# Designing a minibinder for a transketolase C-terminal domain

The target, a eukaryotic transketolase C-terminal domain-containing protein: MARVFLVKVVIPRSPREAKGLLLSCIRDPNPIVFFEPKWLYRLAVEEVPEDDYMLPLSEAEVVRQGSDITLVGWGAQLSIMEQACLDAEKEGISCELIDLKTLIPWDKETVEASVNKTGRLLISHEAPVTGGFGAEISASIVERCFSRLEAPVARICGLDTPFPLVFEPFYMPTKNKILDAIKSTVGY

The starting binder, 67 residues long: DEEEFERLAAYALEIAEEFLRMAGLDPDDWEPKDIFYLQLDESEPSKVVVVLTSKDDPDITFRVFVR

This is the structural model for those sequences.
């Protein structure tokens, strides 16, 4: 009876991803924390398949292929990060974008493979609901990919304010802030 | 039954509280919005689902699934 040892944490980026991940959460025997913020449905208008489909837990998705820098994020931050990737492409920077989807356990292999290819990692997320998780990813990648890293791991989150932490979980870094970090990391 | 439902709901709330504290959040800033049984069909195990919402922003919710 190990009640809490196998708790999974799942954060979909869109209504389509939410449906597929939710079905997997219902069938998984482990306790699951599943984020379903209503703003996902306000920010995204997309067709959701009527048929049942399952998205695997603990598997990240490479949303955008790239060669110059790896970006990792989750949840609502993904759409902002994709916009930053599009702007970076206009300046000749090829970004690989990964949606982690499951934070516990996270898909280390997909992230490592990307970082070994690009040599650079930027993590962006809203905080602090998952604030310590960016630090875990950063530490793991430094430990496991040290010889391949060409720049320090960059981390951009919504912690620019001294105000109460209760507001920080919902503050998201802007596109331009992410773009600046992309350029800085690539130019290191 | 109702006794099992109450036990699983309490378990789900314990998990929610532990998760919130681990994330650096105060559980008192959150409240249960809904608690229900969920079963896709007779061949699937049933689960209890607790939906929690932030008192500061009702658009922010998460669910805890247990069985």

The target site includes a helix bearing L22, I26 and R27, a strand running from I32 to E36, and nearby loops. The binder lays its third strand along that target strand, with its first helix alongside. All structures and binding outcomes here are computed, not measured. Each step mutates the binder and is compared with the working design, the best so far.

## The first helix, third strand and nearby loops

Problem: Step 1 makes F to Q at position 19, E to Q at 44 and R to I at 63. Helix residue F19 packs against target V9, V33, F35 and V129, while loop E44 and strand R63 form salt bridges with target R27 and E36. Is this a predicted upgrade?

Solution: No, it's a large downgrade, with no reliable pose. Losing hydrophobic packing and charge pairs together probably costs too much.

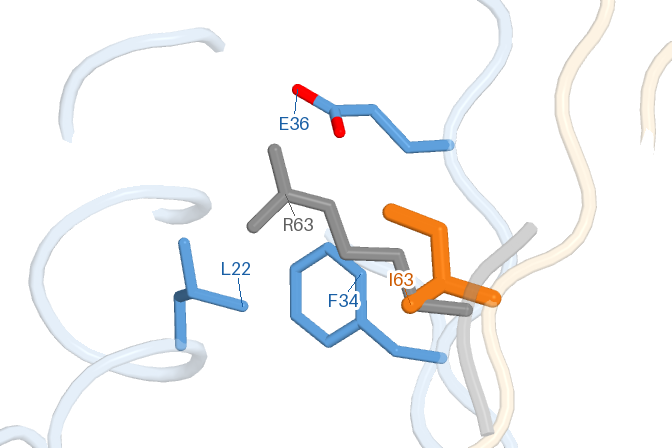
R to I at position 63 near target L22, F34 and E36, with the old side chain gray, the new orange and the target's residues blue. The close-ups each come from a single predicted structure, whose polar contacts are dashed; a bond that most other predictions lack is treated as absent in the text.

Problem: Step 2 makes E to F at position 18, D to W at 29 and V to F at 64. Helix residue E18 touches target V4, loop D29 has no steady partner, and strand V64 grazes target I32 and V33. Should I prioritize this set?

Solution: No, predicted binding falls. W29 reaches target V166 and F167, and F64 meets target V33, but F18 loses V4. These contacts don't explain the decline.

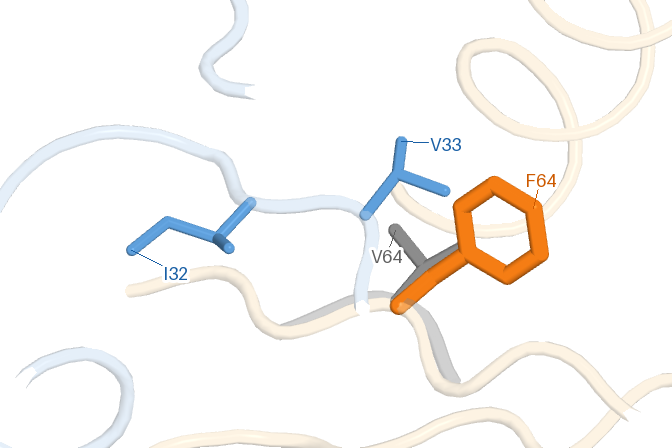
V to F at position 64, near target I32 and V33.

Problem: Step 3 makes D to E at position 57, a loop residue that brushes target F170. Would this count as affinity-maturing?

Solution: No, predicted affinity stays flat. E57 reaches target Y171, but binder D59 loses its salt bridge to target R42, perhaps an even trade.

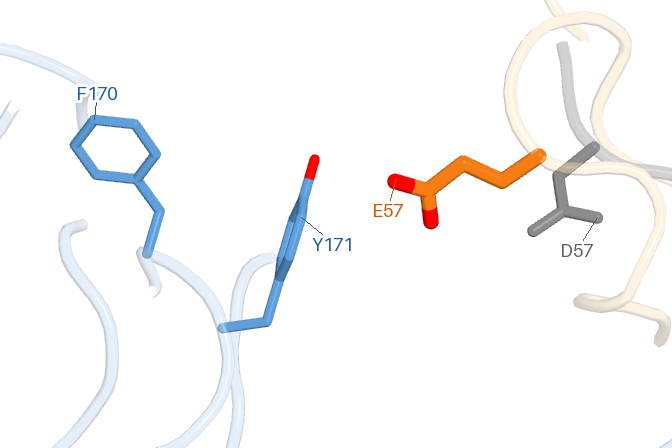
D to E at position 57, near target F170 and Y171.

Problem: Step 4 makes D to N at position 29, which has no lasting target contact. Would I regret ordering it?

Solution: Not really; modelled binding is about unchanged. N29 also finds no partner, so the charge seems to matter little.

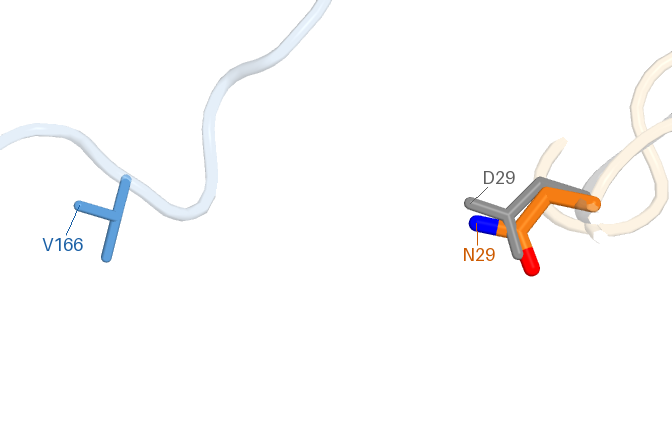
D to N at position 29, near target V166.

Problem: Step 5 makes W to F at position 30, D to N at 59 and R to K at 67. W30, in the first strand, has no steady partner. D59 pairs with target R42 and bonds backbone to backbone with target K38, and terminal R67 rests on target P29. Is binding tighter, looser or the same?

Solution: About the same, as predicted. F30 stays unengaged, K67 only skims P29, and N59 keeps the backbone bond. Its new packing against K38 may offset the lost salt bridge.

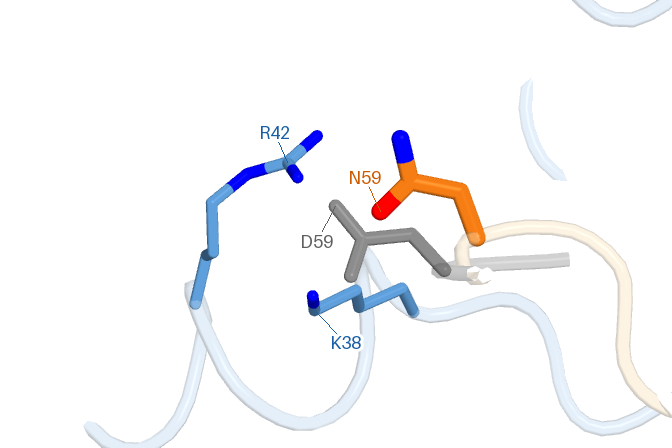
D to N at position 59, near target K38 and R42.

Problem: Step 6 makes E to D at position 18, S to A at 46 and R to K at 63. E18 touches target V4, and loop S46 has no steady contact. R63 bonds to the backbone of target F34 and pairs with target E36. Should I expect a boost?

Solution: Yes, a boost is predicted, and this becomes the working design. K63 keeps both interactions, while D18 and A46 make no steady contact. The gain is unexplained and can't be assigned to one mutation.

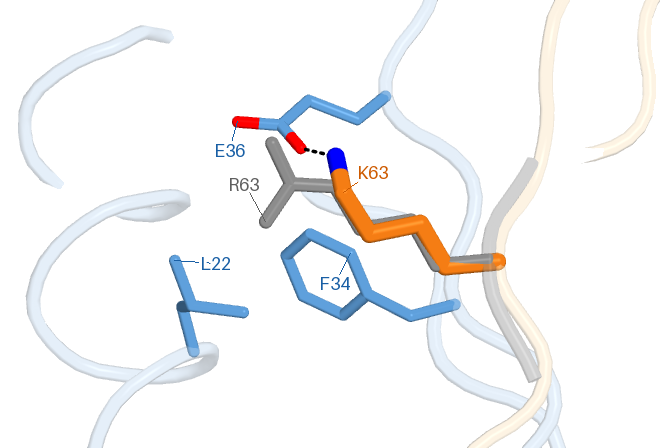
R to K at position 63, near target L22, F34 and E36.

Problem: Step 7 makes K to Q at position 63, where the lysine pairs with target E36. Is it an upgrade?

Solution: No, it's a predicted downgrade. Q63 still hydrogen-bonds to E36, but the pose shifts, and binder D59 and T61 lose their backbone bonds to the target. The positive charge probably helps hold the strand in place.

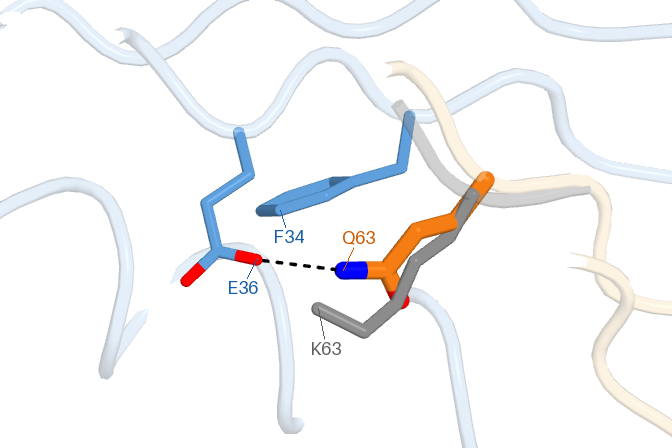
K to Q at position 63, near target F34 and E36.

## Around the target helix and strand

Problem: Step 8 makes E to K at position 44, F to R at 65 and R to Q at 67. E44 pairs with target R27, strand residue F65 nestles among target L22, I26, I32 and F34, and R67 touches target P29. Should I prioritize these?

Solution: No, predicted binding falls sharply, and no dependable pose emerges. Putting a charge in a hydrophobic pocket and a lysine beside R27 could each contribute.

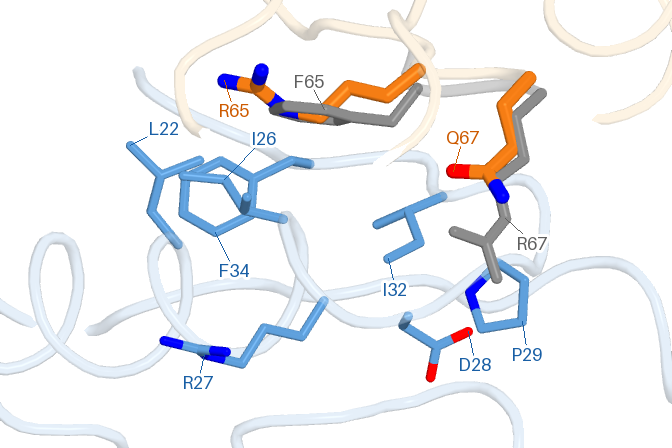
F to R at position 65 and R to Q at 67, near target L22, I26, P29, I32 and F34.

Problem: Step 9 makes K to E at position 47. This second-strand lysine hydrogen-bonds to the backbone of target C25 and D28 and lies against target I26. Would the change mature affinity?

Solution: No, it erodes predicted affinity. E47 keeps the packing but loses the bonds, probably because a carboxylate cannot donate hydrogen bonds to backbone carbonyls.

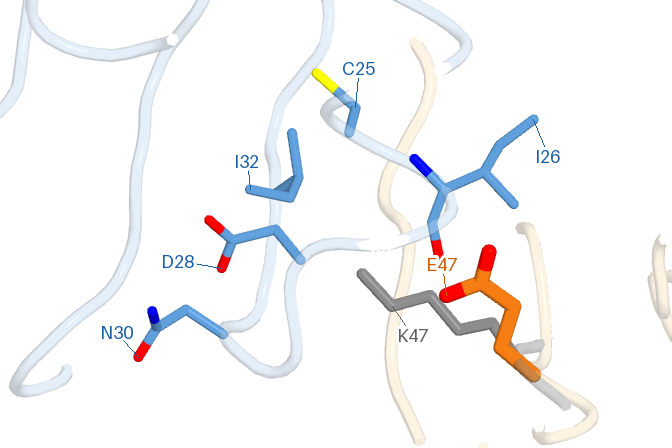
K to E at position 47, near target C25, I26 and D28.

Problem: Step 10 makes A to P at position 23, K to M at 47 and P to L at 58. Helix residue A23 grazes target P128 and V129, K47 bonds to the target backbone, and loop P58 brushes target K38. Would I regret ordering this?

Solution: Probably; modelled binding gets worse. P23 skims target G131 and G132, and L58 meets target Y171. M47 loses the hydrogen bonds, as E47 did, though proline in the helix may also hurt.

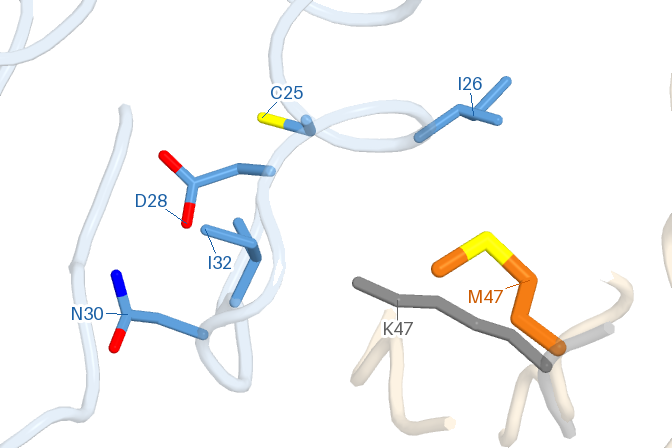
K to M at position 47, near target C25, I26 and D28.

Problem: Step 11 makes F to W at position 19, which sits on target V9, V33 and F35. Tighter, looser or the same?

Solution: About the same in the model. W19 keeps V9 and V33 but loses F35, so the larger ring seems tolerated without adding anything.

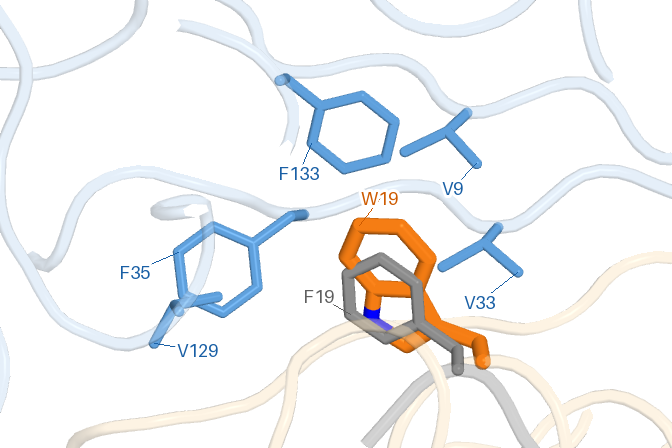
F to W at position 19, near target V9, V33 and F35.

Problem: Step 12 makes L to Y at position 40, P to K at 58 and F to W at 65. Loop residue L40 lies on target L23, I26 and R27, P58 grazes target K38, and F65 fills the pocket beside I26. Should I expect a boost?

Solution: No, expect a steep decline. Y40 trades R27 for a hydrogen bond to target D52, K58 has no steady partner, and W65 swaps target I26 for C25. The bulkier rings may fit poorly, but neither is tested alone.

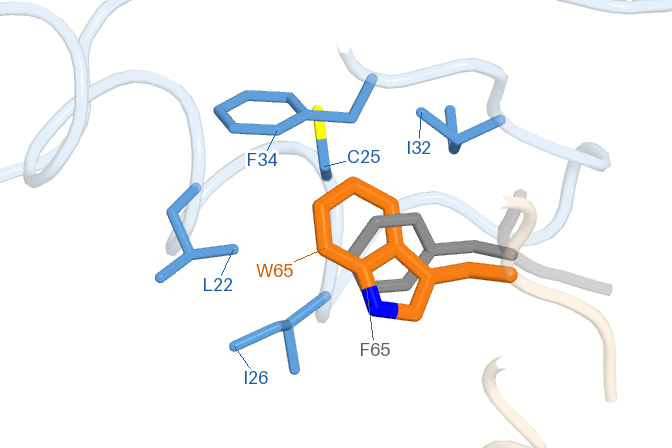
F to W at position 65, near target L22, C25, I26, I32 and F34.

Problem: Step 13 makes F to V at position 62, a strand residue packed against target V33 and F35. Is it an upgrade?

Solution: Yes, it's a predicted upgrade and becomes the working design. V62 keeps only F35, and binder D59 lets go of target K38. However, binder W30, D57 and I60 gain contacts with target F170, K38 and F35, respectively. The smaller, strand-favoring valine may let its neighbors settle closer.

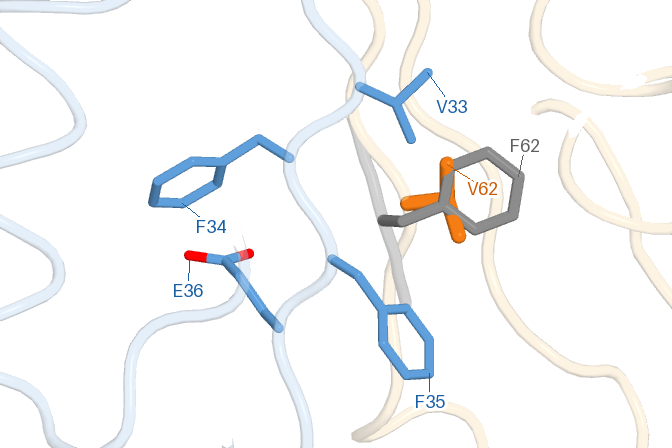
F to V at position 62, near target V33 and F35.

Problem: Step 14 makes L to D at position 40, where leucine covers target L23, I26 and R27. Should I prioritize it?

Solution: There's no particular reason to; predicted binding holds level. D40 pairs with R27, but binder E44 loses that salt bridge, so the pairing seems merely to move. D40 also sits near the like-charged target D52.

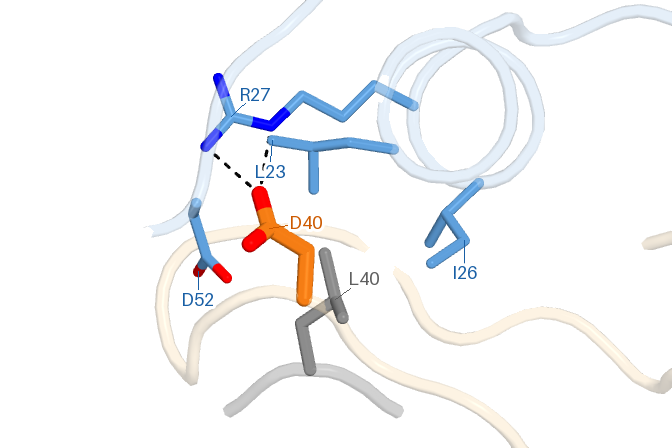
L to D at position 40, near target L23, I26, R27 and D52.

Problem: Step 15 makes L to E at position 40, replacing the same leucine on target L23, I26 and R27. Is this affinity-maturing?

Solution: No, computed affinity stays flat. E40 also takes R27 over from binder E44 and gives up L23 and I26, apparently another even exchange.

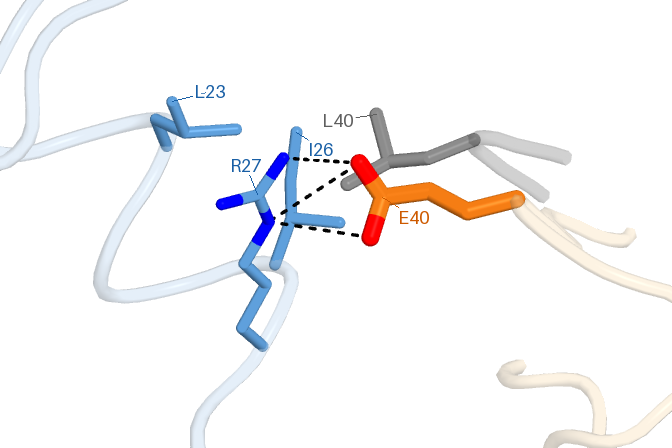
L to E at position 40, near target L23, I26 and R27.

## What the target wants

The best design carries the mutations of steps 6 and 13. It is predicted to bind better than the start, with a confidently modelled interface.

Its sequence: DEEEFERLAAYALEIAEDFLRMAGLDPDDWEPKDIFYLQLDESEPAKVVVVLTSKDDPDITVKVFVR

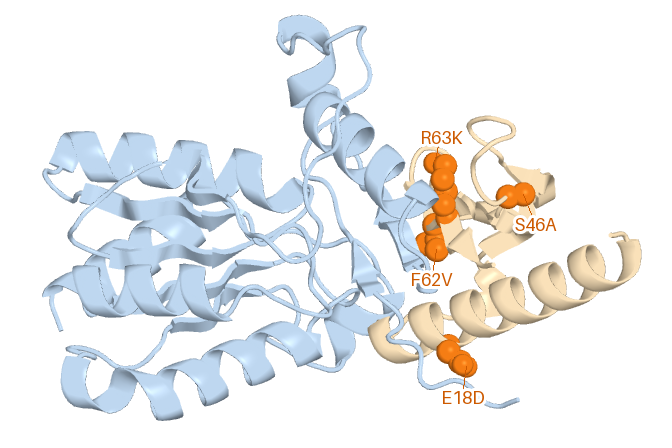
The final complex, with the target pale blue, the binder pale orange and side chains that differ from the start as orange spheres.

The predictions favor a binder strand paired backbone to backbone with target I32, F34 and E36 through positions 65, 63 and 61. Along it, they favor compact valine at 62, a positive charge at 63 facing target E36, and phenylalanine in the hydrophobic pocket at 65. Elsewhere they favor an aromatic at 19 over target V9 and V33, lysine at 47 to bond with the target backbone, and an acid near target R27, supplied by 44 or 40.

They argue against glutamine at 63 and against glutamate or methionine at 47. Glutamine at 19, lysine at 44 and arginine or tryptophan at 65 also look risky, though each appears only alongside other mutations.